User: The target is a toxin from Rhizobium, possibly a single domain of it.

Target sequence: MSVKSRSCKLLPKARQDLEAIWRYTFETWSLQQANTYYSELIGCFPELAAGTARGRKVSGIKPDYLALACGSHFIIYKGDAQTLTIIRILHRRMNIAAHL

Starting minibinder: NEEEEEEVESVKRWLELLIEMIKKISSGPLSKKLQAKVQAILDDLEAGKISFAEVIEKLKELRKEAQGEPDLYETFSVYITTLSYIFSPQ

The two are predicted to dock like this:
């Protein structure tokens, strides 16, 4: 019997973050580079939902928020036993607290 | 409700982006056919004729039609995965 993954929900701001990343990479990189990066970035979502990847706490923000480094971005999320909630997807050079 | 409307609008934007990508990747008859079929999926979603799960299944069928063009195939794969995380079957 396999372990069931949590459901995954992106908040509106996280969806906007992902759309912006996608447009930027599509407009500035080759198609192959952009699709490779998208696959890497999106591939972190099921790993978080299944618990096979785990972020770390970030000082200066809400205590239940975690950050996972994925490619050139941090995935900022929270979760309970049933649901993983993606809060933001921020470039790794950004100050996390300033952009929440 | 407002959350469901926001999710529909997000899927709509992603499908519009997919149409733009298909155009940029190639300009032949297959590209034009796929653009029209993605537009039809978008129209059906907006009209409330299909569910989000049906959008995913229809995109998987279109990806199969794109098997002979690796760039189109991979692009559909990325979109299918992305939309699955925007819409959590609830």
């Amino acid at each position: 019997m396999s372990v069931k993954s949590r459901s995954c929900k992106l908040l509106p701001k996280a969806r906007q973050d992902l759309e912006a990343i996608w447009r930027y990479t599509f407009e500035t990189w080759s198609l192959q580079q952009a699709n490779t990066y998208y696959s890497e970035l999106i591939g972190c979502f099921p790993e978080l939902a299944a618990g096979t990847a785990r972020g770390r706490k970030v000082s200066g923000i809400k205590p239940d928020y975690l950050a996972l480094a994925c490619g050139s971005h941090f995935i900022i999320y929270k979760g309970d036993a049933q649901t993983l909630t993606i809060i933001r997807i921020l470039h790794r050079r950004m100050n996390i607290a300033a952009h929440l | 409700n407002e959350e469901e409307e926001e999710e529909v609008e997000s899927v709509k934007r992603w499908l519009e982006l997919l149409i733009e990508m298909i155009k940029k990747i190639s300009s032949g008859p297959l590209s034009k056919k796929l653009q029209a079929k993605v537009q039809a999926i978008l129209d059906d979603l907006e009209a409330g004729k299909i569910s989000f799960a049906e959008v995913i299944e229809k995109l998987k069928e279109l990806r199969k039609e794109a098997q002979g063009e690796p760039d189109l195939y991979e692009t559909f794969s990325v979109y299918i995965t992305t939309l699955s995380y925007i819409f959590s079957p609830q």

Advisor: Every structure and every verdict on binding here comes from computation, with nothing measured.

User: The first candidate changes the binder's Lys24 to Ile and Val78 to Phe. How does it do?

Advisor: It comes out behind the starting design in the prediction, so the start remains the reference. The binder adopts a different pose. Lys24, in helix 1, lies against the target's Phe26, whereas Ile24 meets Cys8, Ile42, Phe45 and Pro46. In helix 4, Val78 touches the target's Asn35 and Tyr38, while Phe78 touches Glu19 and Tyr38. The added hydrophobic surface may encourage this other arrangement.

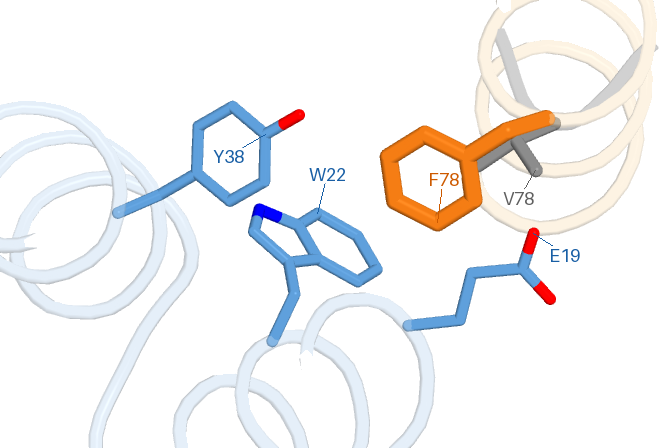
Val78 to Phe near the target's Glu19, Trp22 and Tyr38, with the old binder laid onto the new pose (old side chain gray, new orange, target residues blue). Each close-up shows one of several predicted models, with close polar atoms joined by dashes; the text goes by what most predictions agree on, which may be fewer bonds.

User: What about Trp14 to Phe?

Advisor: This one comes out ahead in the prediction and becomes the reference. Both rings sit in helix 1 against the target's Leu18, Glu19 and Trp22. The smaller ring may fit more easily, though the unchanged contacts don't establish why.

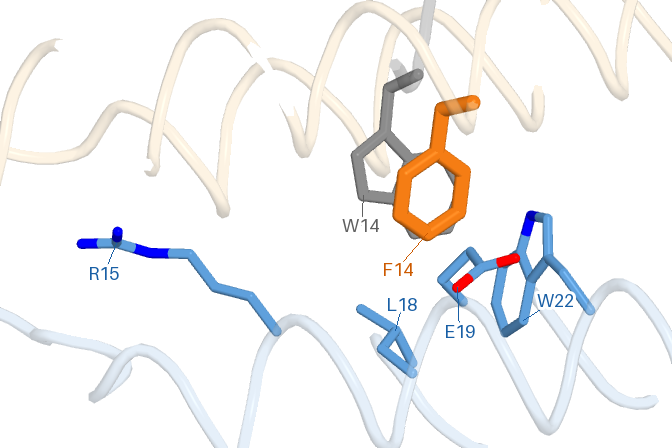
Trp14 to Phe beside the target's Arg15, Leu18, Glu19 and Trp22.

User: And Glu6 to Asp with Phe14 to Met?

Advisor: The prediction puts it far behind. In the reference, the binder's Glu6 rests on the target's Pro12 and forms a salt bridge with Arg15; the shorter Asp only grazes them. Met14 keeps the target's Trp22 but loses Leu18 and Glu19. Either the shorter reach or the missing ring could be responsible.

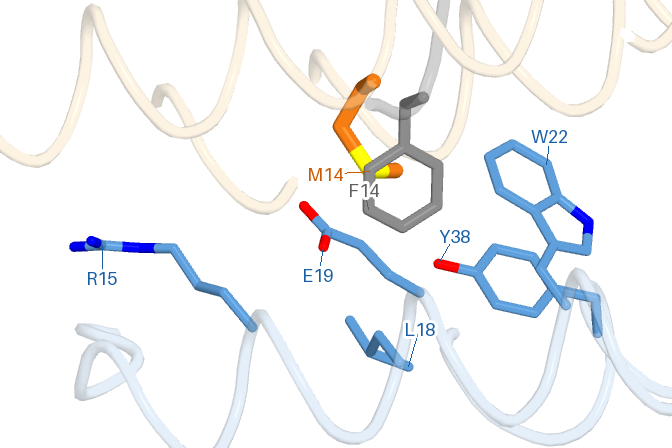
Phe14 to Met with the target's Arg15, Leu18, Glu19, Trp22 and Tyr38.

User: How do Glu3 to Arg and Ile25 to Val fare?

Advisor: They come out about level, and the reference stays. Glu3 only brushes the target's Arg15, and Arg3 puts a positive charge near the target's Lys9, with no evident net cost. At the other end of helix 1, the smaller Val still reaches the target's Leu31.

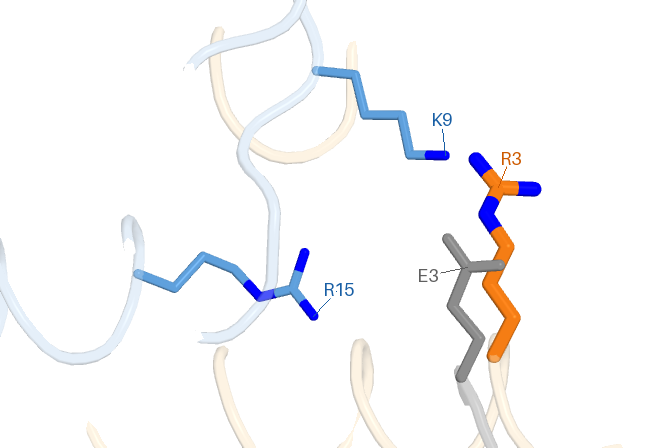
Glu3 to Arg near the target's Lys9 and Arg15.

User: Suppose Phe14 goes to Tyr and Glu74 to Asp.

Advisor: That candidate falls behind in the prediction. Tyr14 hydrogen-bonds to the target's backbone at Arg15 and Glu19 and still touches Glu19, but gives up Phe's contacts with Leu18 and Trp22. Asp74, in helix 4, loses Glu's contact with the target's Asn35. The binder's Glu6 also leaves Pro12, and Glu7 loses its salt bridge to Arg15. The new hydrogen bonds apparently don't repay these losses.

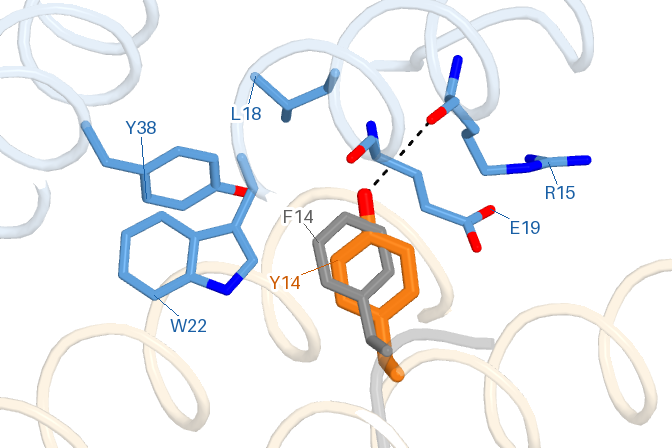
Phe14 to Tyr among the target's Arg15, Leu18, Glu19, Trp22 and Tyr38.

User: What happens with Phe14 to Tyr, Glu16 to Lys and Lys24 to Pro?

Advisor: It comes out far behind, with no reliable predicted placement on the target. In the reference, Phe14 lies against the target's Leu18, Glu19 and Trp22, Lys24 touches Phe26, and Glu16 has no lasting contact. Proline lacks the backbone NH that a helix needs, so it is a plausible culprit, but it isn't tested alone.

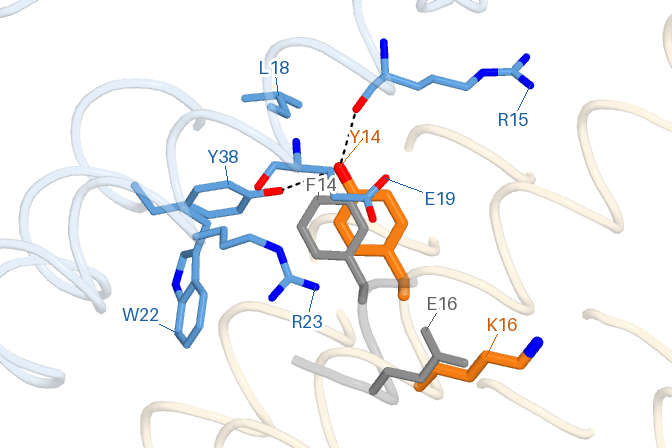
Phe14 to Tyr and Glu16 to Lys with the target's Arg15, Leu18, Glu19, Trp22, Arg23 and Tyr38.

User: And Glu6 to Asp with Leu17 to Ala?

Advisor: The prediction leaves this far behind, and the binding pose is uncertain. The binder's Leu17 covers the target's Trp22 and Arg23, which alanine is probably too small to do. Asp6 may also weaken the link to Pro12 and Arg15, so the blame can't be divided.

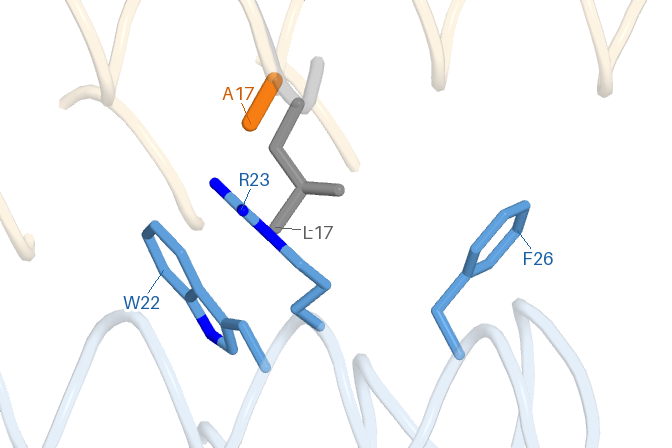
Leu17 to Ala near the target's Trp22, Arg23 and Phe26.

User: What do Ile25 to Met and Val78 to Asn do?

Advisor: Together they come out ahead in the prediction, and both enter the reference. Met25 keeps Ile's contact with the target's Leu31. Where Val78 simply touches the target's Asn35 and Tyr38, Asn78 nestles against Trp22, Tyr38 and Ser39 and hydrogen-bonds to the Asn35 backbone. A small amide seems suited to this partly polar spot.

Elsewhere on helix 4, Asp71 gains a backbone hydrogen bond to the target's Asn35, Thr82 bonds to Tyr38, and Tyr85 gains Leu10 while losing Pro46. The binder's Glu6 loses Pro12, and Glu7 its salt bridge to Arg15.

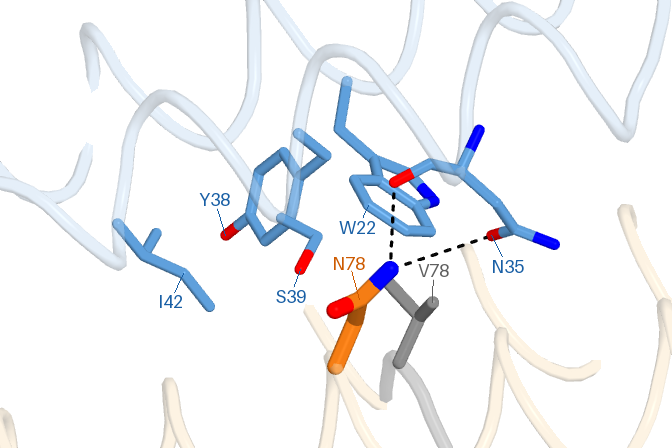
Val78 to Asn with the target's Trp22, Asn35, Tyr38, Ser39 and Ile42.

User: How about Arg13 to Phe, Met21 to Lys and Asp71 to Glu?

Advisor: That lands far behind in the prediction, without a dependable pose. In the reference, Arg13 lies along the target's Glu19, Met21 against Trp22 and Phe26, and Asp71 bonds to Asn35. Removing a positive charge beside a glutamate could hurt, as could pushing a charge against those aromatic rings.

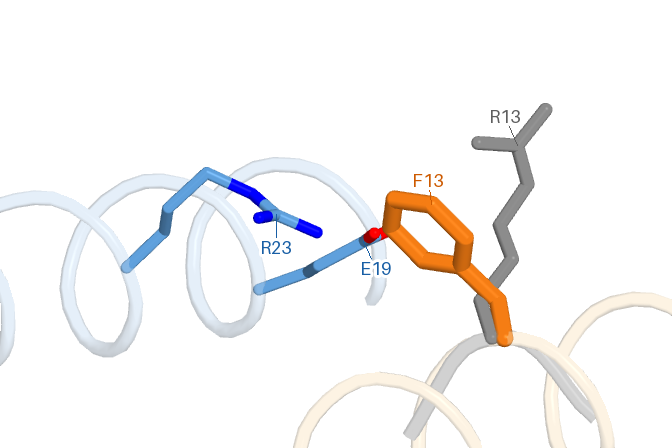
Arg13 to Phe near the target's Glu19 and Arg23, with the variant laid onto the earlier design's pose.

User: Take Met21 to Leu, Asp71 to Gln and Glu74 to Phe.

Advisor: This candidate comes out ahead in the prediction and is the new reference. Leu21 preserves the hydrophobic contact with the target's Trp22 and Phe26. Gln71, longer than Asp and neutral, keeps the backbone hydrogen bond to the target's Asn35, adds another bond to it, and touches Leu31 and Gln32. Phe74 spreads over Asn35, Thr36 and Ser39, where Glu meets only Asn35. Broader coverage of this uncharged stretch may explain the gain, though the credit belongs to the set.

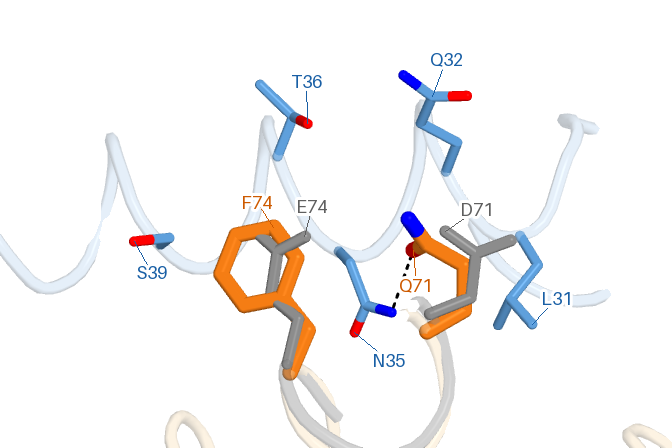
Asp71 to Gln and Glu74 to Phe with the target's Leu31, Gln32, Asn35, Thr36 and Ser39.

User: And Ser10 to Asp with Tyr79 to Val?

Advisor: The prediction places it ahead, so both mutations carry forward. In helix 1, Ser10's hydrogen bond to the target's Arg15 becomes a salt bridge from Asp, a natural partner for arginine. In helix 4, Val79 still touches the target's Trp22 but lacks Tyr's hydrogen bond to it. The binder's Leu17 and Glu20 now reach Phe26, although Glu20 nears the like-charged Glu27 and Gln71 slips off Leu31. The salt bridge is a likely contributor, but is not isolated.

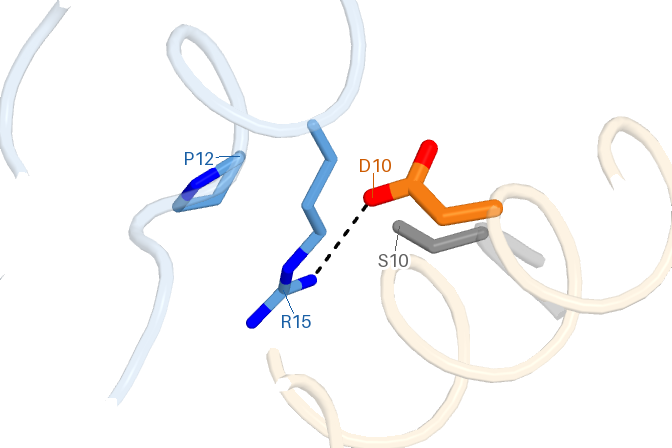
Ser10 to Asp beside the target's Pro12 and Arg15.

User: What about Glu7 to Ala and Val8 to Ile?

Advisor: There is no real change in the prediction, and neither is kept. Position 7 merely skims the target's Arg15 as Glu or Ala, and position 8 has no persistent target contact as Val or Ile.

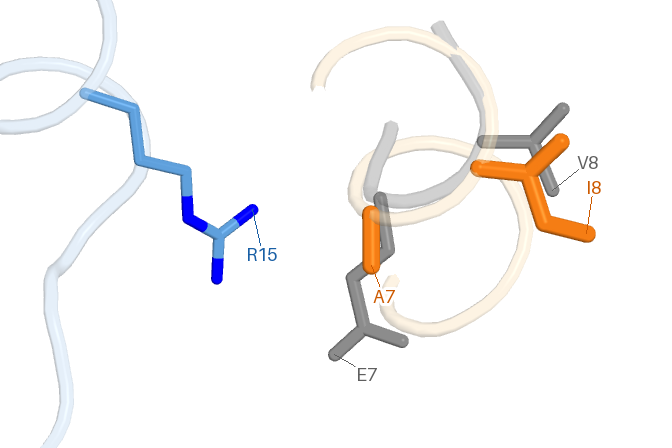
Glu7 to Ala and Val8 to Ile near the target's Arg15.

User: How do Met25 to Thr, Thr75 to Ser and Pro89 to Ser compare?

Advisor: They finish roughly even with the reference, which stays. Thr25 holds the target's Leu31 and adds Phe26. Ser75 keeps Thr's contact with Trp22 and hydrogen bond to Asn35, suggesting the methyl group is dispensable. Loop position 89 stays clear of the target. The binder's Gln71 regains Leu31, while Leu17 and Glu20 lose Phe26 and Asn78 drops a hydrogen bond to Asn35.

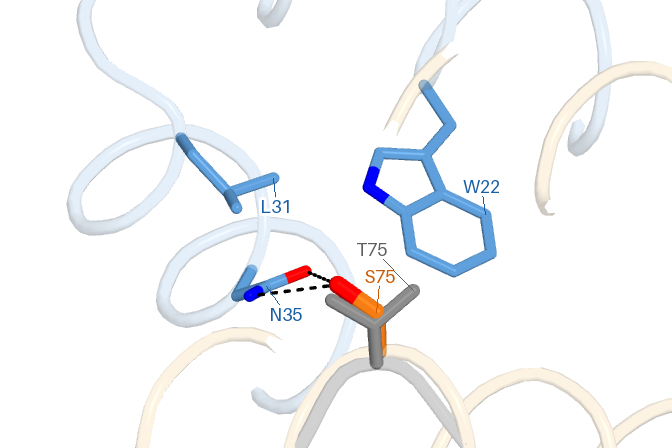
Thr75 to Ser with the target's Trp22, Leu31 and Asn35.

User: And Lys33 to Ser with Tyr85 to Leu?

Advisor: Behind the reference is where the prediction puts it. Position 33, in helix 2, makes no steady target contact either way, so suspicion falls on position 85. Tyr85 lies against the target's Cys8, Leu10 and Phe45, and its backbone hydrogen-bonds to that of Leu10. Leu85 retains only Phe45, so a broad ring seems to suit this patch. The binder's Glu6 also loses Pro12, and Glu20 moves away from Phe26 and Glu27.

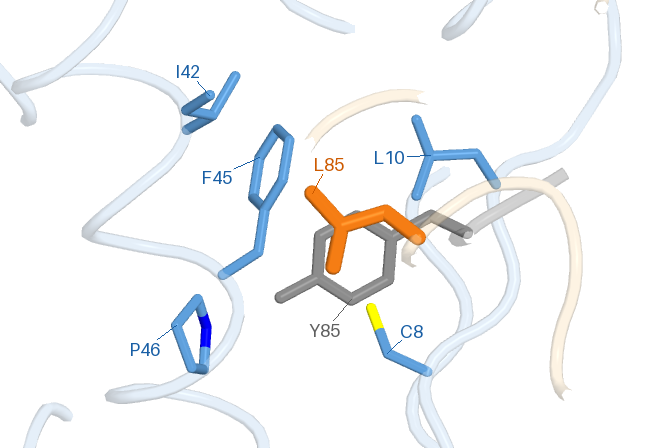
Tyr85 to Leu among the target's Cys8, Leu10, Ile42, Phe45 and Pro46.

User: What of Glu9 to Arg, Met25 to Thr and Pro89 to Ser?

Advisor: The prediction is about a tie, so none carries forward. Position 9 doesn't engage the target with either charge, and Thr25 touches the target's Leu31 as Met does. Ser89 picks up the target's Lys9, while the binder's Glu20 loses Phe26.

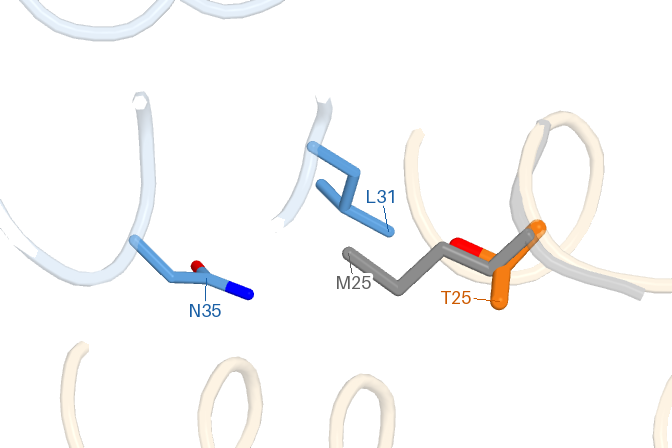
Met25 to Thr near the target's Leu31 and Asn35.

User: And Ser31 to Ala with Pro89 to Ser?

Advisor: It comes out about level, leaving the reference in place. Neither binder position, in helix 2 or the loop, holds a contact before or after. The binder's Glu20 drifts from the target's Phe26 and Glu27 with little apparent effect.

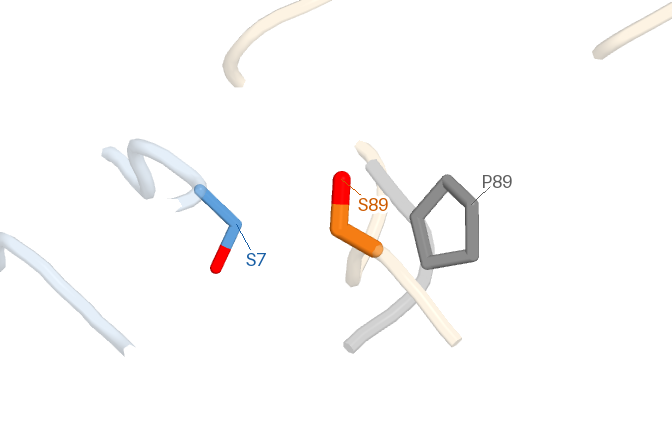
Pro89 to Ser near the target's Ser7.

User: What happens with Arg13 to Gly and Leu17 to Gln?

Advisor: The candidate drops far behind in the prediction, and no trustworthy pose emerges. Glycine removes the side chain lying along the target's Glu19 and may loosen helix 1. Gln puts a polar group where Leu covers the target's Trp22, Arg23 and Phe26. Either could be costly.

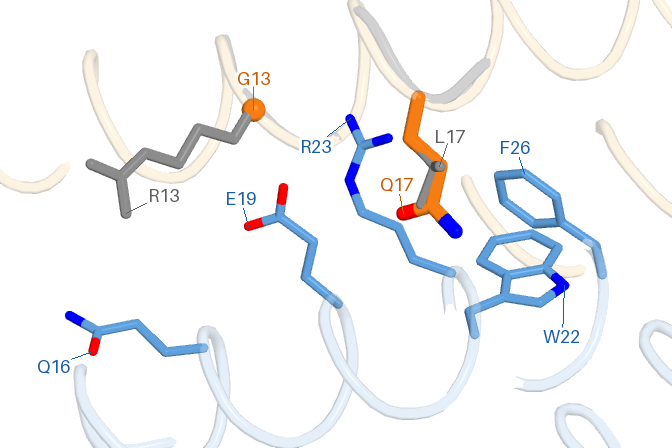
Leu17 to Gln and Arg13 to Gly with the target's Gln16, Glu19, Trp22, Arg23 and Phe26, the variant laid onto the earlier design's pose.

User: And Gln71 to His with Thr82 to Leu?

Advisor: It comes out far behind in the prediction. His71 keeps the target's Gln32 and the backbone bond to Asn35 and gains Leu31, but loses Gln's other hydrogen bond to Asn35. Leu82 trades Thr's hydrogen bond to Tyr38 for contact with the target's Leu18, Ile42 and Phe45. The binder's Tyr85 gains Pro46 and Ile86 gains Leu10, yet on helix 1 Arg13 loses Glu19, and Leu17 and Glu20 lose Phe26. Lost hydrogen bonds and a shifted helix 1 may outweigh the added hydrophobic contact.

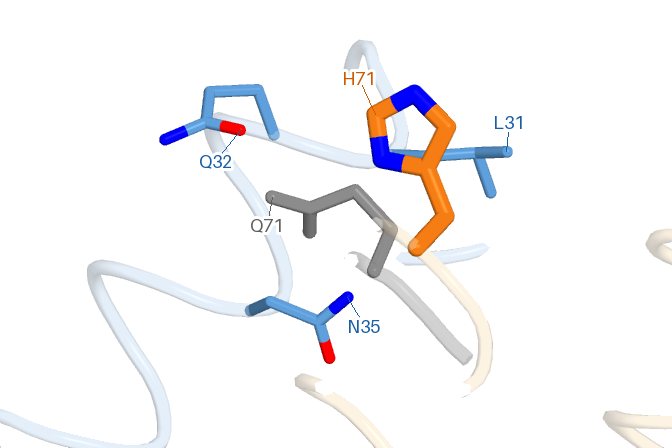
Gln71 to His beside the target's Leu31, Gln32 and Asn35.

User: Which design is best overall?

Advisor: The reference that takes in Ser10 to Asp and Tyr79 to Val, on top of Phe14, Leu21, Met25, Gln71, Phe74 and Asn78. It comes out far ahead of the start, with a confidently predicted interface.

Final sequence: NEEEEEEVEDVKRFLELLIELIKKMSSGPLSKKLQAKVQAILDDLEAGKISFAEVIEKLKELRKEAQGEPQLYFTFSNVITTLSYIFSPQ

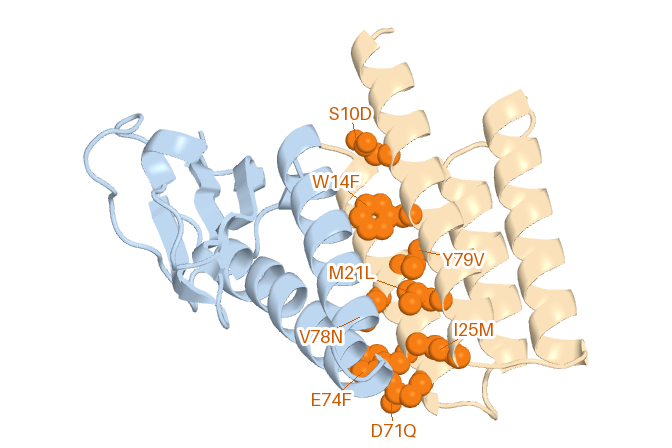
The whole final complex, with the target pale blue, the binder pale orange and side chains that differ from the start as orange spheres.

User: So what does this target want from a binder?

Advisor: The predictions favor an interface carried by helices 1 and 4, though most preferences are inferred from combined mutations. On helix 1, they favor Asp10 facing the target's Arg15, Arg13 and Phe14 beside Glu19, and leucines at 17 and 21 over Trp22 and Phe26. Only the preference for Phe over Trp at 14 is isolated.

On helix 4, they favor hydrogen-bonding side chains, with Gln71, Thr or Ser75 and Asn78 around the target's Asn35, and Thr82 at Tyr38. Val79 suffices against Trp22. Aromatic rings suit position 74, over Asn35, Thr36 and Ser39, and position 85, against Cys8, Leu10 and Phe45. Binder positions 7, 8, 9, 25, 31 and 89 look tolerant.

The predictions argue against proline or glycine in helix 1, Asp at 6, Met or Tyr at 14, a tiny or polar residue at 17, a charge at 21, a smaller side chain at 85, and hydrophobic bulk at 78 or 82.